# Mutating a nanobody against a Microbispora AMP-binding enzyme

The target was an AMP-binding enzyme from Microbispora, possibly only one domain of it.

Target sequence: MRGQPGGAGSPGPCGGSRFPEIADSLVIDTGQLGREGRLLLFVTLAEGAELSGELVSRLRTALRTELSPRHVPDEIHVVPGIPRTLSGKKLEVPVRKILLGTPVEKAANPDAMANPEVLAHFTPQQ

Starting nanobody (VHH), numbered sequentially along the chain: QVQLVESGGGLVQAGGSLRLSCAASGSISSFFMVGWYRQAPGKQRELVAAIFTSGRINYADSVKGRFTLSRDNAKNTVYLQMNSLKPEDTAVYYCNVLTSRNYWGQGTQVTVSS

Folding the sequences together gives this model.
Amino acid sequence: MRGQPGGAGSPGPCGGSRFPEIADSLVIDTGQLGREGRLLLFVTLAEGAELSGELVSRLRTALRTELSPRHVPDEIHVVPGIPRTLSGKKLEVPVRKILLGTPVEKAANPDAMANPEVLAHFTPQQ
Amino acid sequence: QVQLVESGGGLVQAGGSLRLSCAASGSISSFFMVGWYRQAPGKQRELVAAIFTSGRINYADSVKGRFTLSRDNAKNTVYLQMNSLKPEDTAVYYCNVLTSRNYWGQGTQVTVSS
Repeated sequence: MRGQPGGAGSPGPCGGSRFPEIADSLVIDTGQLGREGRLLLFVTLAEGAELSGELVSRLRTALRTELSPRHVPDEIHVVPGIPRTLSGKKLEVPVRKILLGTPVEKAANPDAMANPEVLAHFTPQQ
Repeated sequence: QVQLVESGGGLVQAGGSLRLSCAASGSISSFFMVGWYRQAPGKQRELVAAIFTSGRINYADSVKGRFTLSRDNAKNTVYLQMNSLKPEDTAVYYCNVLTSRNYWGQGTQVTVSS
């Protein structure tokens, strides 16, 4: 799992053999200039996996020890996919904008994405 | 505000066809995505088919060649033609319209018997 903002295309530290329950991940810091935000972790689970309390504890411990206590996410969310470009880079900036209130059609171009439909899971439900 | 009402679900034998309709109470000409998701008992809600502002259409691999998404902008209605239905297509089908807001219908049951 990646505990630092930025870095499209970087491998997530929460993937692979260390966390077989996690298929993909995205970290978003909702902080703005002069204002404290929340650190959000979005994960896609491997088939048959659950976001158990045990898994959450393991994730939080790994982030604390490998990065720092301030990199431990405030919230962990399960989603069916992480938004990515056609080249496979994570859409960190567009997702952050959407979470902060930018209309989805202004934050992202579906033709530039591999999986534009997943943005439905990052937009407030009506 | 947009309200979505699904119809056209029901019981059908394997190999059969159904056409789902989703009527919107407001205009859907200004959208990022319009389409259909489905959820079987004990499973996560999954994409079936979606059309995006650009006209691009995405289908789930499991339905490609069997399902067709279309729109009638004059009627604010989205259709899902489902052919060659299989028991694994059994689910509640939800209409979804994504604009600056994320709108979902109440769902329509599709049951495919062998």

All structures and effects were computed rather than measured, with each effect judged by comparing how a structure prediction model scored the interfaces.

## Round 1: R101F

R101, in the binder's CDR3 loop, lay against Q126, the last residue of the target sequence. Replacing it with phenylalanine left predicted affinity about the same, so the starting design remained the parent sequence. F101 rested on the same glutamine. In this setting, a charged chain and an aromatic ring apparently served that contact equally well.

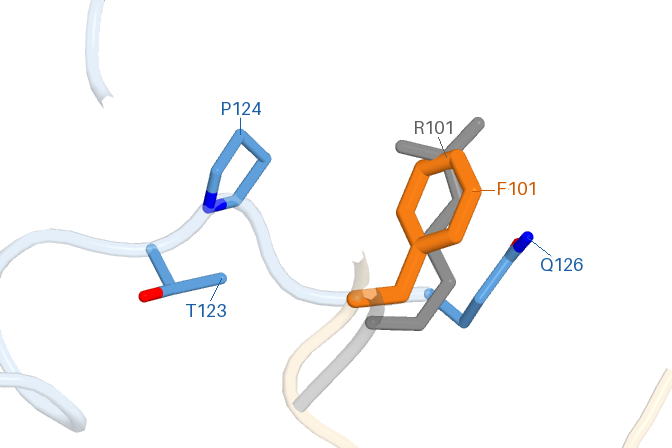
R101F beside target T123, P124 and Q126, with the old side chain in gray, the new one in orange and target residues in blue. The close-ups each come from a single predicted structure, whose polar contacts are dashed; only those that persist from model to model count as bonds in the text.

## Round 2: Y103Q

The binder's Y103, also in CDR3, leaned on target Q126 as well and was changed to glutamine. The variant was a better predicted binder and became the parent sequence.

Q103 made no consistent contact with the target. Nearby, binder N102 gained packing against target A120, while the framework residue W104 lost touch with target Q125. The benefit was therefore probably indirect: removing the bulky ring may have let CDR3 and the end of the target chain settle together differently.

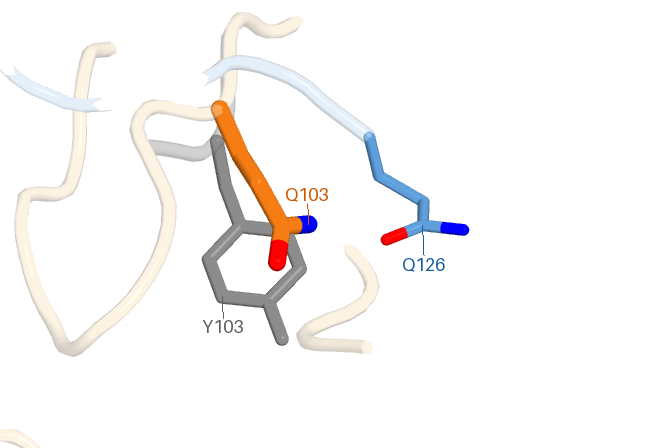
Y103Q, shown with target Q126.

## Round 3: M33N

M33 in CDR1 packed against E117, a helical residue of the target. With asparagine in its place, the design scored far below the parent sequence and was dropped.

The model could not place this variant on the target with confidence, so no new contacts could be assigned. Methionine is long and nonpolar and can cover the carbon portion of a glutamate side chain. The shorter, polar asparagine probably could not do the same.

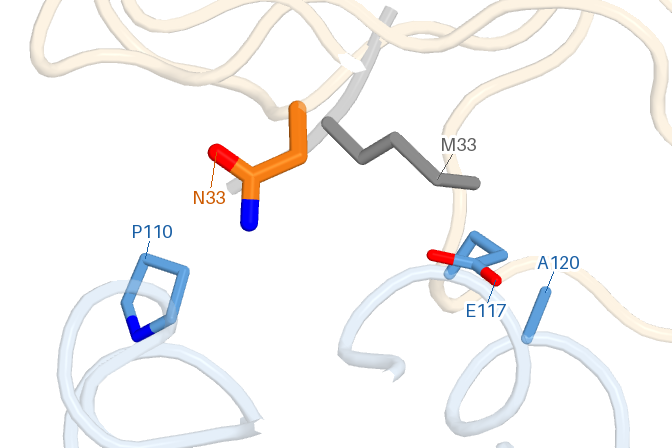
M33N overlaid on the parent's pose, with target P110, E117 and A120.

## Round 4: R101F

The R101F mutation was tried again, now in a parent carrying Q103, where binder R101 both touched target Q126 and hydrogen-bonded to it. The mutation was predicted to improve binding and was carried forward.

F101 lay against target A120 and H121, and the backbones of binder residues 98, 101 and 102 formed hydrogen bonds with target Q125. Binder F32 added a backbone hydrogen bond to target E105, while N102 gave up its contacts with target A120 and T123. The ring seems to have found a helical surface that suited it, made of an alanine methyl group and a histidine ring. Only Y103Q distinguished this background from that of round 1, which shows how the value of a mutation can depend on its neighbours.

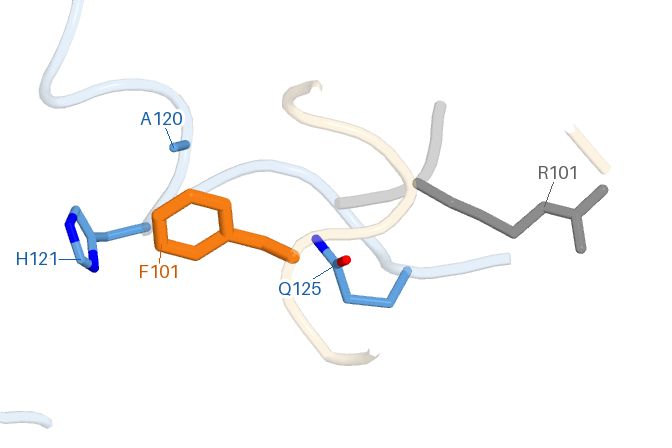
R101F with target A120, H121 and Q125, the previous binder overlaid on the new pose.

## Round 5: F31Y

F31 in CDR1 only grazed target E105, and mutation to tyrosine added a hydroxyl group to its ring. The two designs came out roughly level in the prediction, and the parent sequence kept F31. Y31 was just as marginal a contact for E105, so the hydroxyl probably had little to gain or disturb at this edge of the interface.

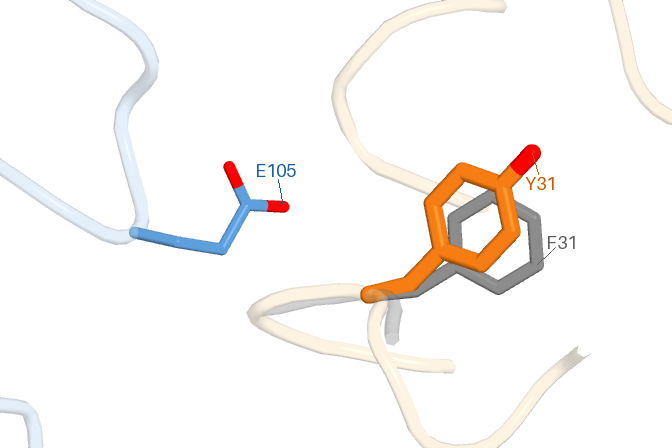
F31Y, shown with target E105.

## Round 6: L98Q

L98 in CDR3 sat among target V104, L119, A120 and T123, with its backbone hydrogen-bonded to Q125. Glutamine at this position gave a much poorer predicted binder, which was discarded.

No reliable binding arrangement emerged. Glutamine is close to leucine in size, so polarity was the likely problem: its amide would have to shed water to sit on a largely hydrophobic patch.

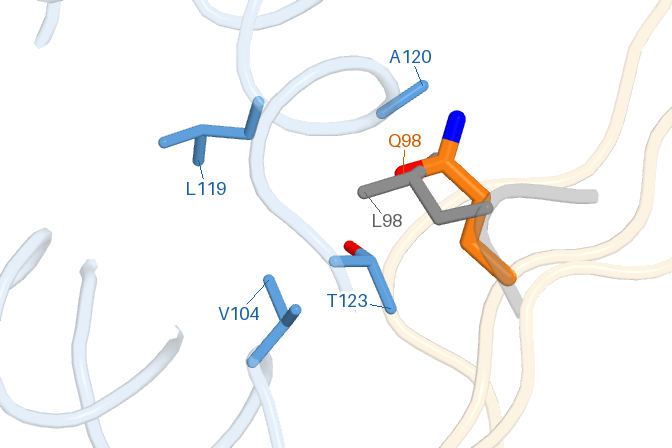
L98Q, shown with target V104, L119, A120 and T123.

## Round 7: R56Y

R56 in CDR2 hydrogen-bonded to the target backbone at P110 and M113 and rested on P116. When it became tyrosine, predicted affinity was far lower, and the arginine was retained.

The variant's position on the target was uncertain. Arginine carries several hydrogen-bond donors at the end of a flexible chain, which suits a cluster of backbone carbonyls. A rigid ring with a single hydroxyl presumably could not bridge them.

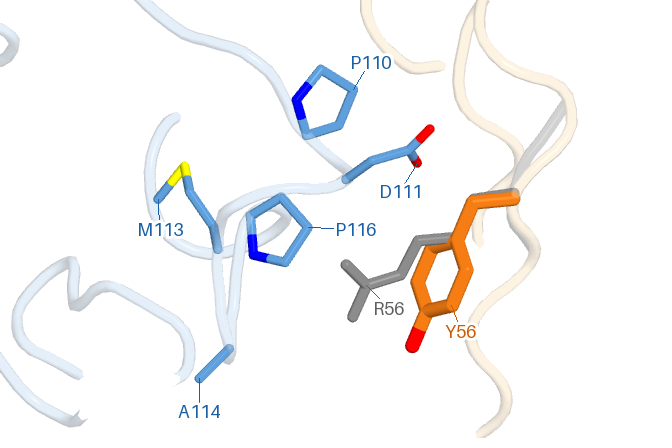
R56Y overlaid on the parent's pose, with target P110, D111, M113, A114 and P116.

## Round 8: L98W

Binder L98, still in contact with target V104, L119, A120 and T123, was enlarged to tryptophan. The variant came out behind in the prediction and was not kept.

W98 still touched V104 and L119 and reached the target's own I98, but it lost A120, T123 and the backbone bond to Q125. The nanobody shifted, bringing its M33 and Y37 onto target A120 and giving Y37 a hydrogen bond to the E117 backbone, while its F32 parted from target E105 and A108. The patch apparently accepted a larger hydrophobic group only at the expense of the fit nearby.

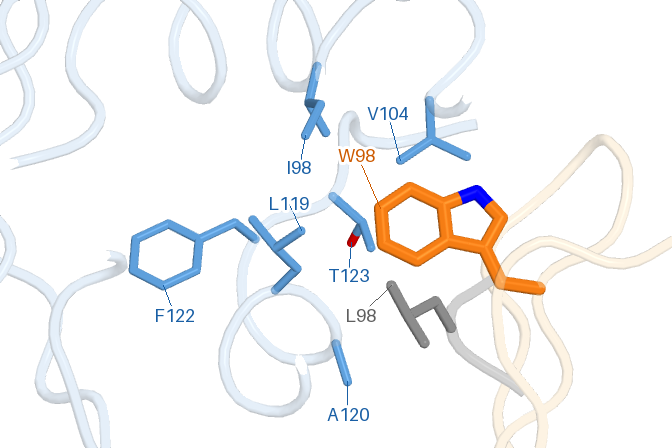
L98W, shown with target I98, V104, L119, A120, F122 and T123.

## Round 9: F32M

F32 in CDR1 was surrounded by target V104, E105, A108, P110, P116 and L119, and its backbone hydrogen-bonded to E105. Exchanging it for methionine was predicted to impair binding severely, so the parent sequence stood.

The model offered no trustworthy complex. Since methionine is also nonpolar, hydrophobicity alone seemed insufficient here. The broad, rigid ring probably filled this hollow in a way that a thin, flexible chain could not.

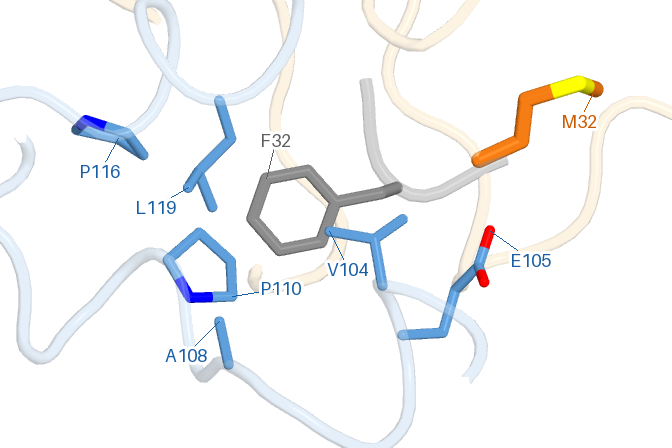
F32M overlaid on the parent's pose, with target V104, E105, A108, P110, P116 and L119.

## Round 10: F52I

F52 in CDR2, which covered target P110, P116 and E117, was mutated to isoleucine. This design scored far below the parent sequence and was set aside.

I52 kept both prolines but traded E117 for D111, and the binder moved. Its N58 gained a hydrogen bond to the backbone of target A114, but R56 came away from target P116, and the backbone bonds from F32 to target E105 and from L98 to target Q125 disappeared. Aromatic faces stack well on proline rings, and a branched aliphatic group may have been unable to hold the same orientation.

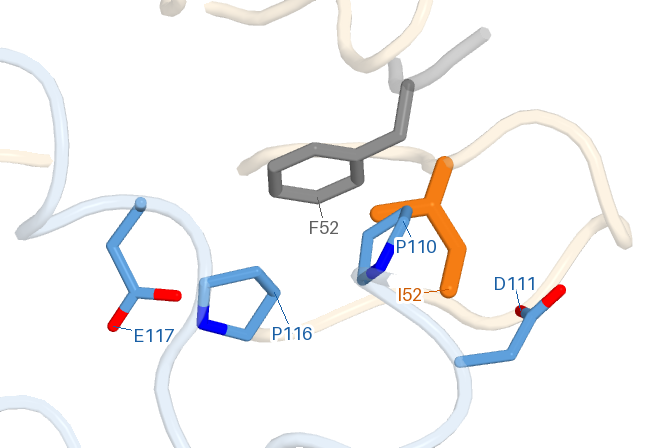
F52I, shown with target P110, D111, P116 and E117.

## Round 11: L98P

Proline was substituted for binder L98, whose side chain met target V104, L119, A120 and T123. Predicted affinity was higher, and L98P joined Y103Q and R101F in the parent sequence.

P98 retained A120, T123 and the backbone hydrogen bond to Q125 but no longer reached V104 or L119, so the contacts alone did not explain the gain. Proline restricts the backbone and may have held CDR3 in a shape suited to the target. Together with the glutamine and tryptophan results, this suggested a preference for a compact, nonpolar residue.

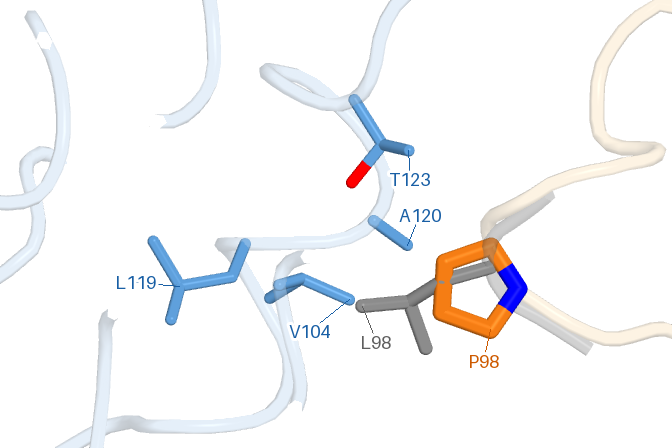
L98P, shown with target V104, L119, A120 and T123.

## Round 12: F32P

Proline next replaced binder F32, in the hollow lined by target V104, E105, A108, P110, P116 and L119. The result was a far poorer predicted binder, and F32 stayed.

The variant could not be positioned with any certainty. Proline would probably leave much of the hollow empty, and its constrained backbone, which lacks an amide hydrogen, might also have disrupted the bond to E105.

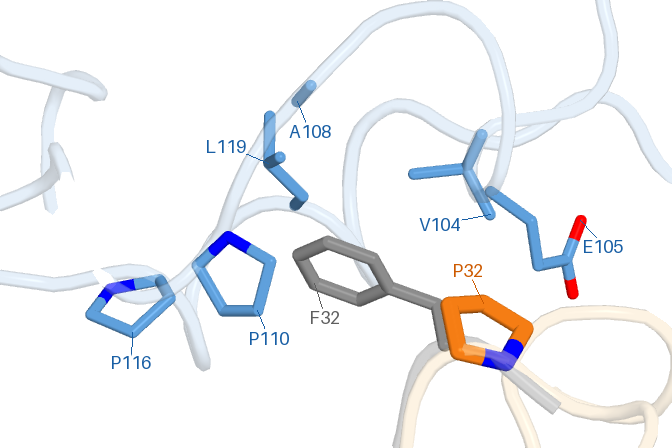
F32P overlaid on the parent's pose, with target V104, E105, A108, P110, P116 and L119.

## Round 13: R56I

In the current parent, binder R56 hydrogen-bonded to the backbone of target P110, M113 and A114 and lay along P116. The isoleucine variant came out far behind in the prediction and was rejected.

No dependable pose was found. Isoleucine has no side-chain hydrogen-bond donor, so this result, like that for tyrosine, pointed to a need for arginine's reach and its bonds to the target backbone.

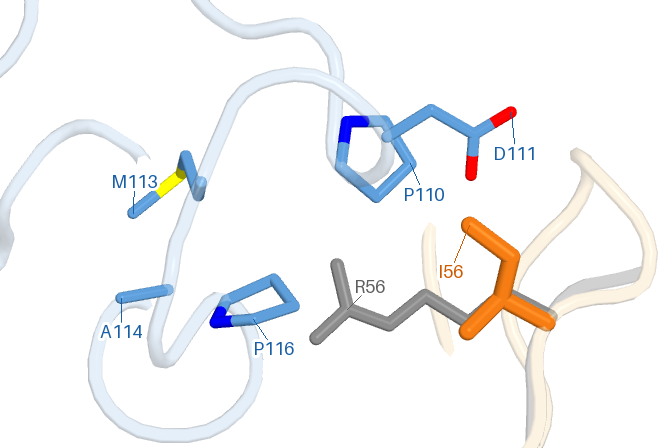
R56I overlaid on the parent's pose, with target P110, D111, M113, A114 and P116.

## Round 14: N102H

N102 in CDR3 touched target Q125 and bonded to it through its own backbone. Mutation to histidine was predicted to impair binding and was not adopted.

H102 contacted Q125 and Q126 but lacked the hydrogen bond. Binder T99 moved onto target V104, A120 and T123, while P98 lost T123 and its bond to Q125, and F101 lost A120. The larger ring seems to have rearranged the loop, with the new packing failing to repay what was lost.

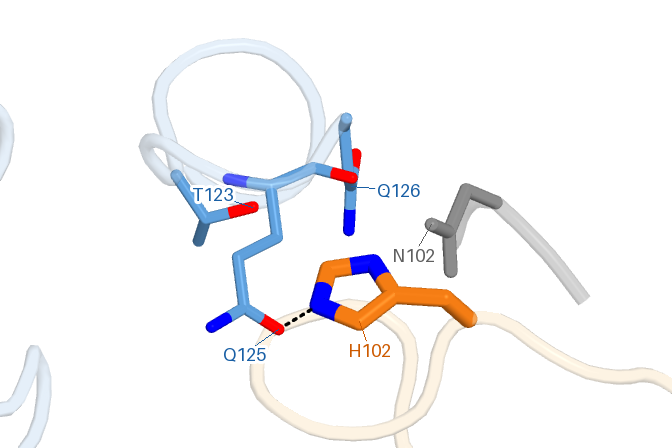
N102H, shown with target T123, Q125 and Q126.

## Round 15: F52H

Binder F52, lying over target P110, P116 and E117, was changed to histidine. Predicted affinity was much lower, leaving the parent sequence unchanged.

The model did not settle on a credible binding mode. Histidine is flat but smaller and more polar, whereas the isoleucine tried earlier was nonpolar but not flat. The proline-rich surface appeared to need both properties together.

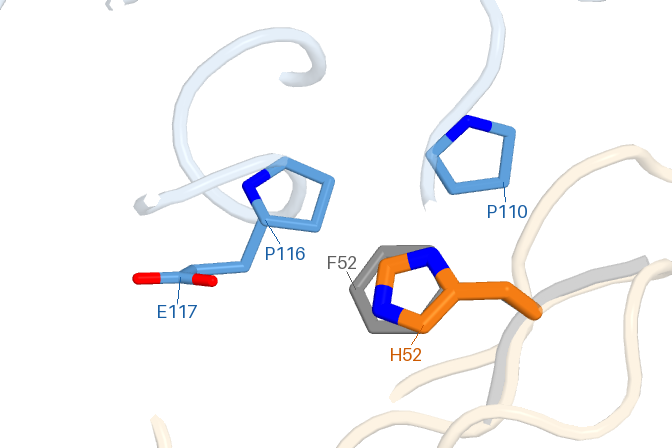
F52H overlaid on the parent's pose, with target P110, P116 and E117.

## Round 16: S100G

S100 in CDR3 made only glancing contact with target Q125 and was reduced to glycine. The variant scored below the parent sequence, so serine was kept.

G100 had no persistent contact with the target, and so small a change in contacts hardly explained the result. Glycine may have made the loop more flexible and so more costly to order on binding.

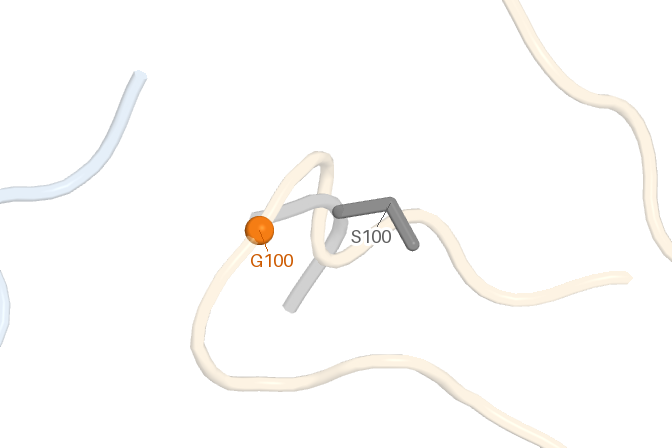
S100G with the previous binder overlaid on the new pose and no target residue near enough to be drawn.

## Round 17: F32V

Valine took the place of binder F32 amid target V104, E105, A108, P110, P116 and L119. It made a far poorer predicted binder and was not carried forward.

The modelled complex was too uncertain to interpret. Valine is short and branched and probably could not span the hollow, consistent with the results for methionine and proline.

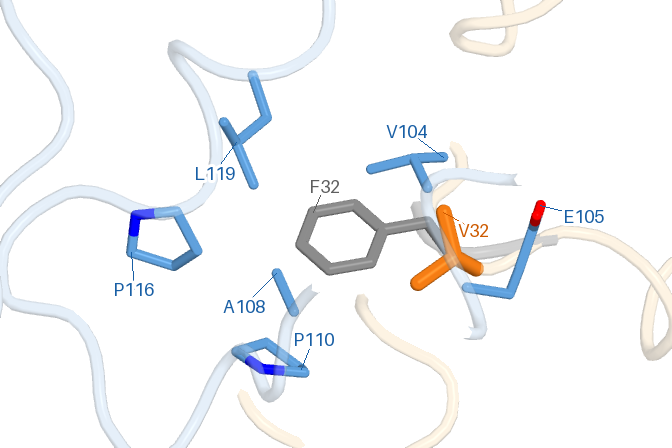
F32V overlaid on the parent's pose, with target V104, E105, A108, P110, P116 and L119.

## The final design and what the predictions favor

The best design was L98P/R101F/Y103Q, with all its mutations in CDR3. It scored far above the starting nanobody, and its interface was predicted with confidence.

Final sequence: QVQLVESGGGLVQAGGSLRLSCAASGSISSFFMVGWYRQAPGKQRELVAAIFTSGRINYADSVKGRFTLSRDNAKNTVYLQMNSLKPEDTAVYYCNVPTSFNQWGQGTQVTVSS

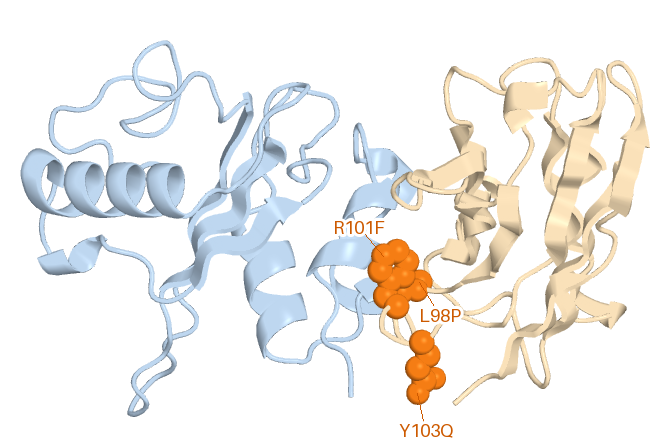
The final complex, with the target in pale blue, the binder in pale orange and the side chains of L98P/R101F/Y103Q as orange spheres.

The predictions favor a binder anchored through CDR1 and CDR2. They call for a nonpolar aromatic ring at position 32, in the hollow between target V104, P110 and L119, and another at 52, over target P110 and P116. Arginine suits position 56, where it bonds to the target backbone, and a long nonpolar chain suits 33, against target E117. Binder S54 hydrogen-bonded to target D111, and L47 and N58 contacted E117, but these positions were never varied.

In CDR3, the predictions favor a compact nonpolar residue at 98, with proline the best of those tried, and phenylalanine at 101 against target A120 and H121, paired with glutamine at 103. They also favor keeping S100 and N102, in a loop whose backbone bonds to target Q125. They argue against aliphatic replacements for F32, aliphatic or polar ones for F52, tyrosine or isoleucine at 56, a short polar residue at 33, a polar or bulky one at 98, glycine at 100 and histidine at 102.